# Side-chain swaps in a nanobody against a PrtN family protein

Target, a pyocin activator PrtN family protein from Roseobacteraceae (possibly one domain of it): MQTIFMLMGRYDARVMVPLEAVRQDFFPELSLNLLKTKTDSGEIPLVVTRLGSSQKSGRMVHVKDLADFLDEQVKKARTEARRKAA

Starting nanobody (VHH): EVQLVESGGGLVQAGGFLRLSCELRGSISGIYSMAWFRQAPGKEREFVAGMLGRTAYAEFVKGRFTISRDNAKSTVYLQMSSLKPEDTAIYFCARIDVPILTTEPELYPYWGRGTQVTVSS

Backbone model:
């Protein structure tokens, strides 16, 4: 099953979801501010979009970008597991 | 160094209760997921329950087990009720430091030593 289809079911087929919703589901141990910092810096390579020009504009995540990020995490985990088994 | 320490196993009668604990020791990032697996003699490790932002359970659990977390104690629990003899196994906690939850034991790099649960008929 493709990740994008699973996320569409989770988020009621929304195209964009608030960063806080992503935090609650995938980064529950991080504060929202820390998640903002880590995604802004690229330490967490999740694409985040601001819906306005101000610093207080809401941060949103496109569901396709979230799916791509999660697929990369699984790919990295599988690659690391194969290297340790070798 | 990451260490996972399970406790709370033991011998109980069918229908009984146990609470397993998994203490997270060492340097821990804020980005990880946790799972409980079990392994009966002669069988492969199988997923029991997992936790990220949401919980997931194997079908055989059928509402009998609950996974939970106490962040102040850096501890994940597995509350087991209505135990059956077929629940007899070594129970392991496992951790992976990415925001994914998977039922594939080979993807988890960090494991505890396990705690024995024995359910007598």
């Amino acid at each position: 099953m493709q990740t994008i289809f699973m996320l569409m079911g989770r988020y009621d087929a929304r195209v964009m979801v608030p960063l806080e919703a992503v935090r609650q589901d995938f980064f529950p141990e991080l504060s929202l501010n820390l998640l903002k910092t880590k995604t802004d810096s690229g330490e967490i390579p999740l694409v985040v979009t601001r819906l306005g020009s101000s610093q207080k504009s809401g941060r949103m995540v496109h569901v396709k970008d979230l799916a791509d990020f999660l697929d990369e995490q699984v790919k990295k985990a599988r690659t690391e597991a194969r290297r340790k088994a070798a | 160094e990451v260490q996972l320490v399970e406790s709370g196993g033991g011998l109980v009668q069918a229908g009984g209760f146990l609470r397993l604990s998994c203490e997270l020791r060492g340097s821990i990032s804020g980005i990880y997921s946790m799972a409980w697996f079990r392994q009966a003699p002669g069988k492969e490790r199988e997923f029991v329950a997992g936790m990220l932002g949401r919980t997931a359970y194997a079908e055989f659990v059928k509402g009998r087990f609950t996974i939970s977390r106490d962040n102040a104690k850096s501890t994940v629990y597995l509350q087991m009720s209505s135990l059956k003899p077929e629940d007899t196994a070594i129970y392991f906690c496992a951790r992976i430091d990415v925001p994914i939850l998977t039922t594939e034991p080979e993807l988890y790099p960090y494991w505890g030593r396990g705690t024995q649960v024995t359910v007598s008929s």

The site combined a target loop running from Phe26 to Leu30, at the end of one helix, with a second helical stretch from Phe69 to Arg78. The nanobody's CDR1 and CDR2 lay around the loop, while CDR3 reached the second helix. Residues are numbered sequentially along each chain, not by an antibody scheme.

All structures were modeled, and every statement about binding is a prediction from those models, not a measurement. Each design was compared with the parent sequence, meaning the best one up to that point.

## 1. R54I

In CDR2, Arg54 formed a salt bridge with target Asp25 but also lay against the like-charged target Arg10. The isoleucine design was a better predicted binder and became the parent sequence. Ile54 packed against target Arg10, Asp25 and Phe26 and made a backbone hydrogen bond to Asp25. Relief of repulsion and added nonpolar contact probably outweighed the lost salt bridge.

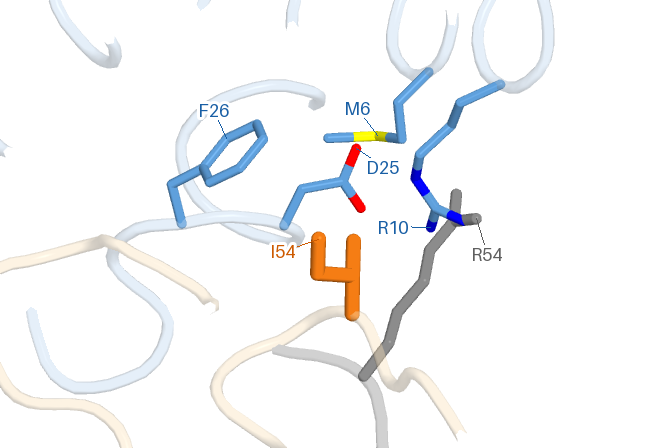
R54I beside target Arg10, Asp25 and Phe26, with the old side chain gray, the new one orange and target residues blue. In every panel, a dashed line is a polar contact in that particular model; the description keeps to bonds found in a majority of the models.

## 2. I54L

Ile54, resting on target Arg10, Asp25 and Phe26, was replaced by its isomer leucine. Predicted binding was essentially unchanged, and the parent sequence stayed. Leu54 kept the same contacts, and framework Asn71 gained packing with target Glu29. The position seemed indifferent to where the side chain branched.

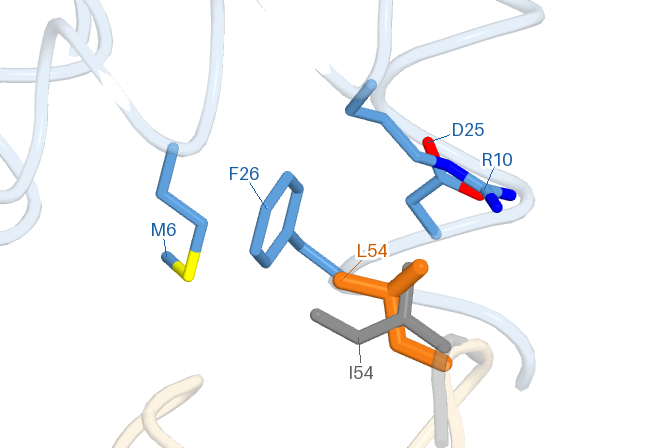
I54L with target Met6, Arg10, Asp25 and Phe26.

## 3. G30K and P99K

Gly30 in CDR1 only grazed target Glu29 and Leu30, whereas Pro99 in CDR3 sat against target Phe26, Phe27, Phe69 and Gln73. With lysine at both positions, predicted binding was reduced. Lys30 touched target Lys38, and Lys99 kept proline's neighbors while adding hydrogen bonds and a salt bridge to target Glu29. However, framework Arg69 lost its own bridge to Glu29, and binder Ile31 lost target Leu30. Placing charges beside a lysine and among aromatic rings may have cost more than the new bonds returned.

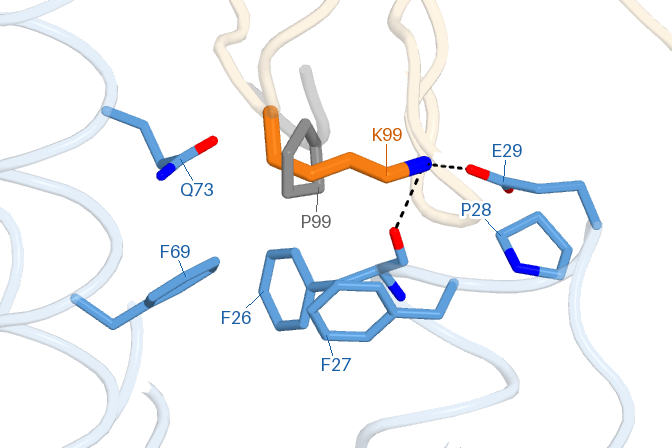
P99K among target Phe26, Phe27, Glu29, Phe69 and Gln73.

## 4. L52E

Leu52 in CDR2 packed against target Phe26. Glutamate made the design a far poorer predicted binder, and no reliable complex emerged. A carboxylate was probably ill suited to covering an aromatic ring, especially near the acidic target Asp25.

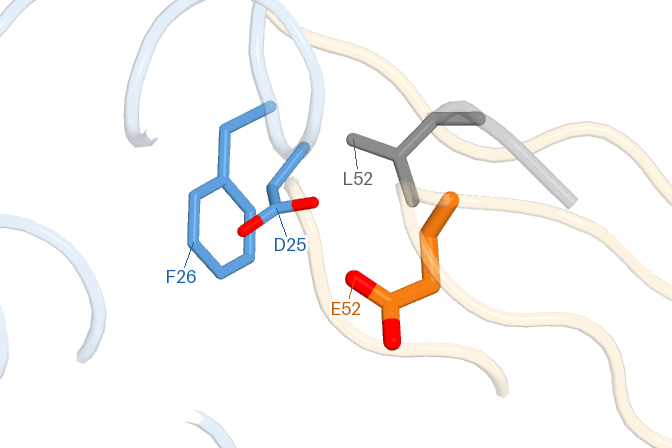
L52E next to target Asp25 and Phe26.

## 5. I100P and L107Y

Both swaps lay in CDR3, where Ile100 touched target Gln73 and Val74 and Leu107 leaned on target Arg78. Predicted binding fell sharply, leaving the nanobody's placement uncertain. Proline may have distorted the loop, or tyrosine may have crowded the helix; the pair could not be separated.

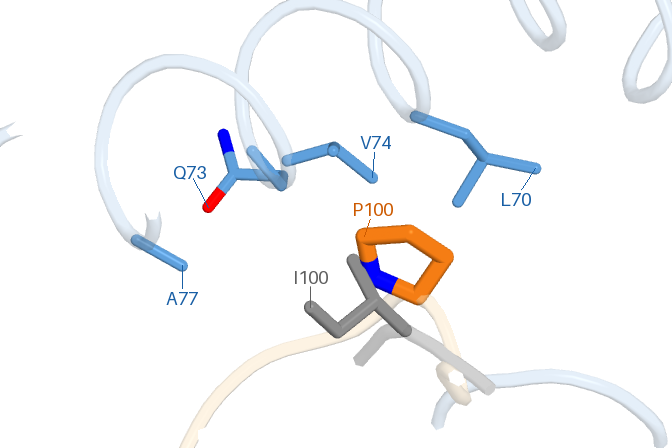
I100P, laid onto the parent's pose, with target Leu70, Gln73, Val74 and Ala77.

## 6. G53S and P99Q

Gly53 in CDR2 shared a backbone hydrogen bond with target Asp25, and Pro99 occupied the target's phenylalanine cluster. This design was a much poorer predicted binder, without a dependable binding geometry. Serine may have hindered the close backbone approach, while glutamine would have brought a flexible polar group into nonpolar surroundings.

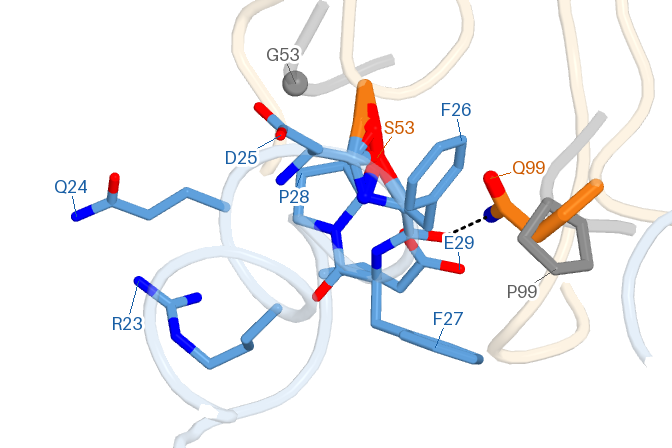
G53S and P99Q with the target segment from Arg23 to Glu29.

## 7. G30M and V98L

Gly30 had little contact with target Glu29 and Leu30, and Val98 in CDR3 scarcely reached target Gln73. Together the swaps improved predicted binding, and both were carried forward. Met30 packed against target Glu29 and Leu30, and Leu98 against target Lys76 and Ala77. The longer nonpolar side chains probably filled unused space at two edges of the interface, although their separate contributions were unknown.

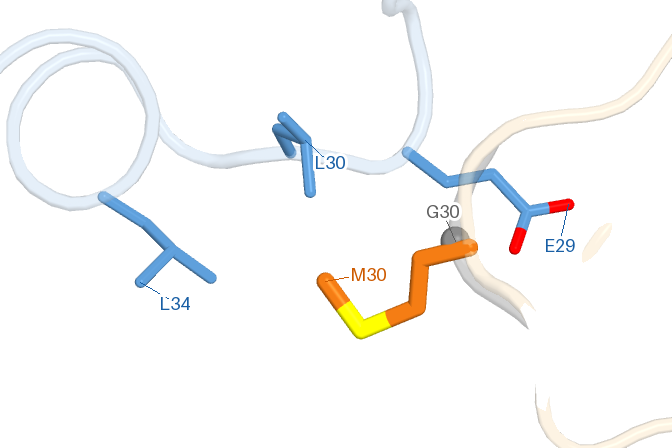
G30M near target Glu29, Leu30 and Leu34.

## 8. P99Y and L107I

In the parent sequence, Pro99 contacted the three target phenylalanines and Gln73, and Leu107 contacted target Ala77 and Arg78. Predicted binding was greatly reduced, and the complex could not be modeled with confidence. Tyrosine may have been too large for proline's niche, though the altered branching at position 107 could also have mattered.

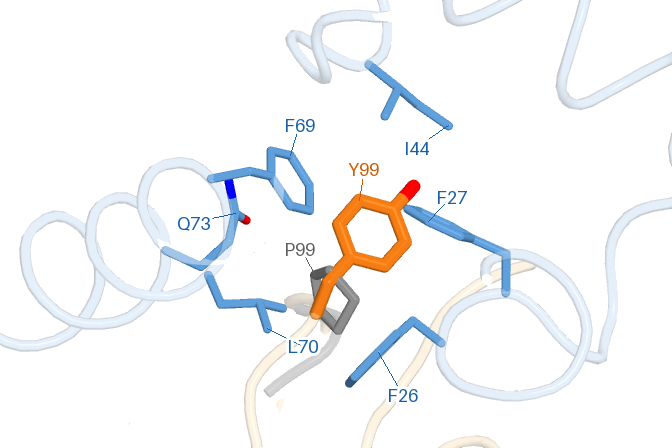
P99Y with target Phe26, Phe27, Ile44, Phe69 and Gln73.

## 9. L52F and G53Q

These swaps enlarged adjacent CDR2 residues: Leu52, on target Phe26, and Gly53, bonded to the backbone of target Asp25. The result was a far poorer predicted binder with no trustworthy pose. Extra bulk at either position could have held CDR2 away from the target backbone.

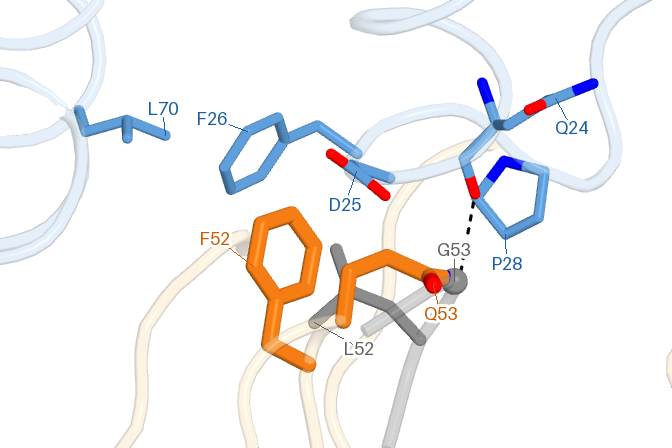
L52F and G53Q beside target Gln24, Asp25, Phe26 and Pro28.

## 10. L52I and L98H

Leu52 covered target Phe26, while Leu98 lay on target Lys76 and Ala77. The design was a better predicted binder and replaced the parent sequence. Ile52 preserved the Phe26 contact. His98 retained leucine's partners, reached target Glu80, and hydrogen-bonded to both that residue and target Gln73. A polar ring plausibly suited this largely polar helix face, but neither swap was tested alone.

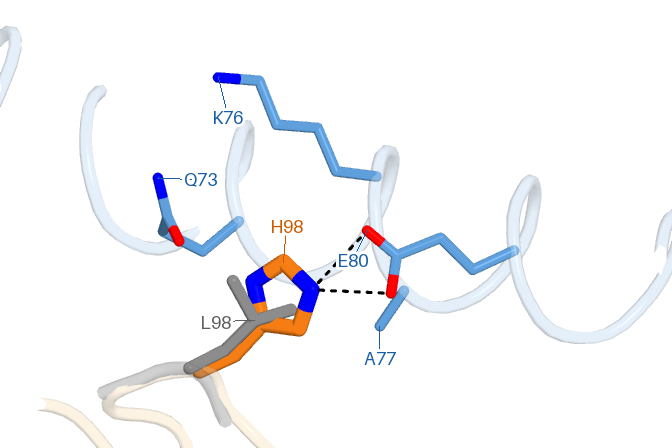
L98H against target Gln73, Lys76, Ala77 and Glu80.

## 11. G53Y and L107P

Gly53 paired with the backbone of target Asp25, and Leu107 packed against target Arg78. A large drop in predicted binding followed, with no convincing arrangement of the two chains. Tyrosine may not have fitted in glycine's place, and proline could have reshaped CDR3.

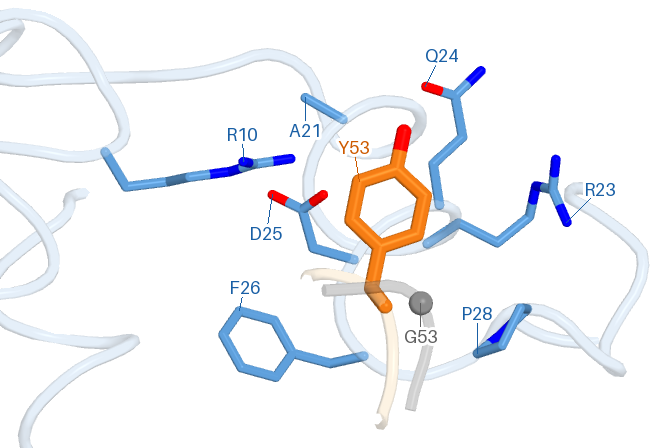
G53Y, laid onto the parent's pose, near target Gln24, Asp25, Phe26 and Pro28.

## 12. I31K and G53S

Ile31 in CDR1 nestled among target Phe27, Leu30 and Ile44, and Gly53 still held the backbone bond to target Asp25. Predicted binding was strongly reduced, and the binding mode was left unresolved. Burying lysine's charge in that hydrophobic patch was a likely cost, to which serine may have added.

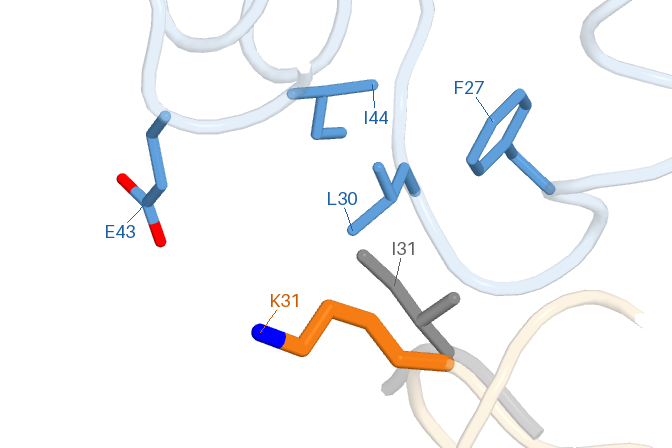
I31K, laid onto the parent's pose, with target Phe27, Leu30, Glu43 and Ile44.

## 13. I31R

Here only Ile31 was swapped, at its contact with target Phe27, Leu30 and Ile44. Arginine gave a far poorer predicted binder. Arg31 left the patch and merely brushed target Glu29, while binder Tyr32 lost its hydrogen bond to that glutamate. This single swap suggested that the patch needed a nonpolar partner, consistent with the lysine design.

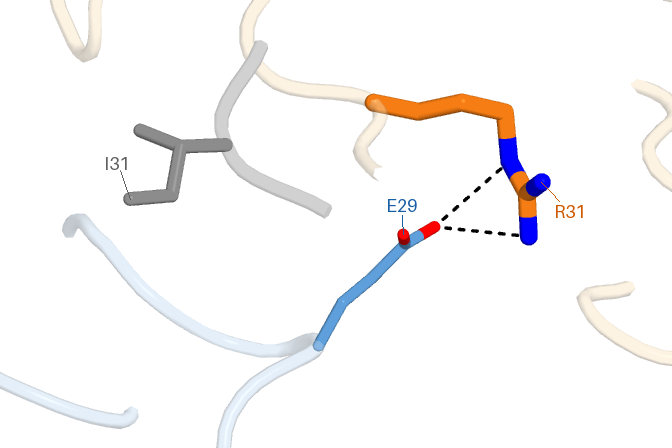
I31R and target Glu29, with the old binder laid onto the new pose.

## 14. I54L

Leucine was tried again in place of Ile54, which still touched target Arg10, Asp25 and Phe26 in the updated parent sequence. Predicted binding stayed about the same, and isoleucine was retained. Leu54 reproduced the packing and the backbone hydrogen bond, again suggesting that either aliphatic shape served.

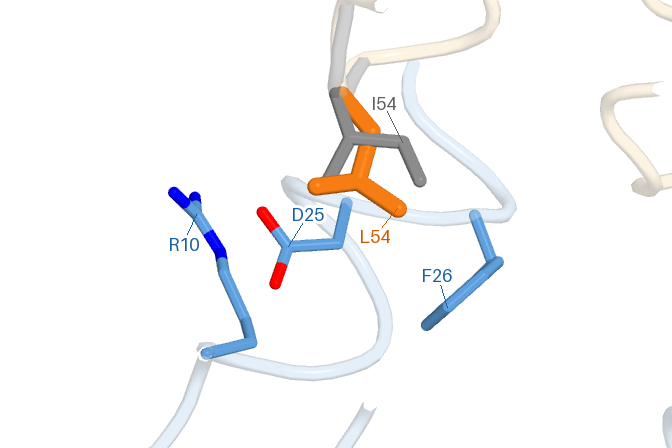
I54L alongside target Arg10, Asp25 and Phe26.

## 15. I54N and L107Q

Amides replaced two aliphatic residues, Ile54 on target Arg10, Asp25 and Phe26, and Leu107 on target Arg78. This was a much poorer predicted binder, for which no secure docking was found. Lost nonpolar packing at one or both positions was a plausible cause.

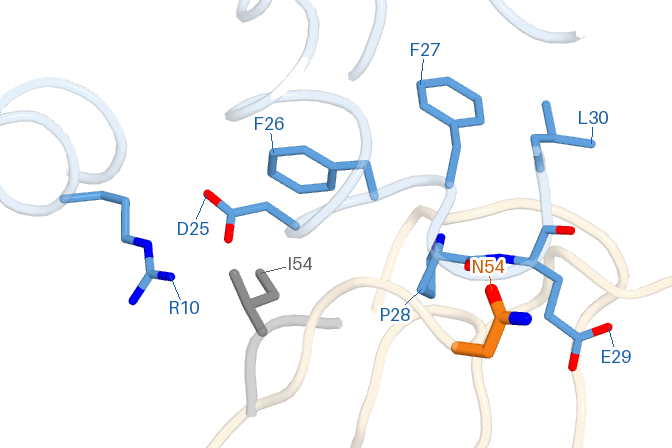
I54N, laid onto the parent's pose, with target Arg10, Asp25 and Phe26.

## 16. I52T and I54F

Ile52 and Ile54 both touched target Phe26, and Ile54 also met target Arg10 and Asp25. Predicted binding was reduced by a wide margin, and the modeled complex was unreliable. Threonine would have offered less nonpolar surface, and phenylalanine may have been too bulky, so either could have been responsible.

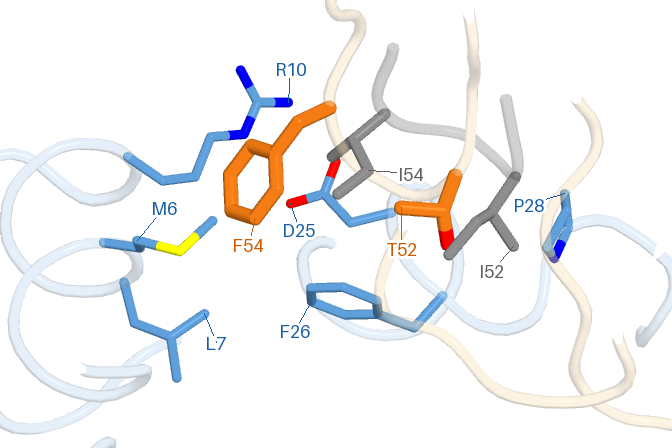
I52T and I54F with target Met6, Arg10, Asp25 and Phe26.

## What the predictions favored at this site

The best sequence was design 10, which differed from the start by G30M, L52I, R54I and V98H: EVQLVESGGGLVQAGGFLRLSCELRGSISMIYSMAWFRQAPGKEREFVAGMIGITAYAEFVKGRFTISRDNAKSTVYLQMSSLKPEDTAIYFCARIDHPILTTEPELYPYWGRGTQVTVSS

It was a far better predicted binder than the starting nanobody, and its interface was modeled with confidence.

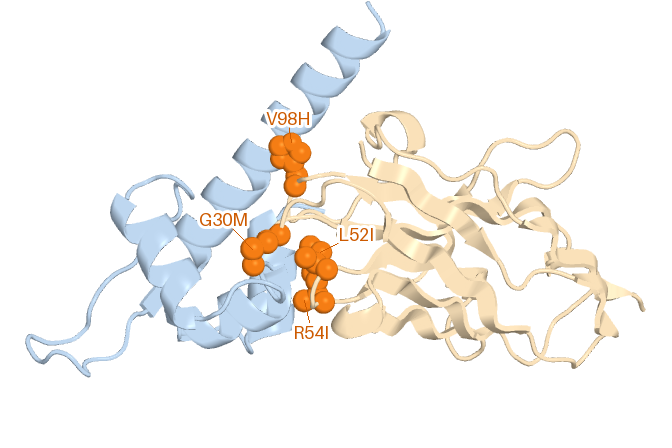
The final complex, with the target pale blue, the binder pale orange and side chains that differ from the start as orange spheres.

The predictions favored a compact nonpolar core: binder Ile31 on target Phe27, Leu30 and Ile44, leucine or isoleucine at binder positions 52 and 54 around target Phe26, and binder Pro99 in the phenylalanine cluster. Binder Gly53 supplied a backbone bond to target Asp25, while binder Ile100 and Leu107 lay along the helix at target Val74 and Arg78.

At the rim, the best design extended Met30 toward target Leu30 and Leu34 and bonded His98 to target Gln73 and Glu80. It also kept binder Tyr32 and Arg69 on target Glu29, and binder Glu104 on target Arg78.

The clearest things to avoid were arginine at binder position 31, glutamate at 52 and, less severely, arginine at 54 beside target Arg10. Every design that replaced Gly53, Pro99, Ile100 or Leu107 was also a poorer predicted binder. Those residues were only changed in paired swaps, so the predictions favored keeping them without showing that each was essential.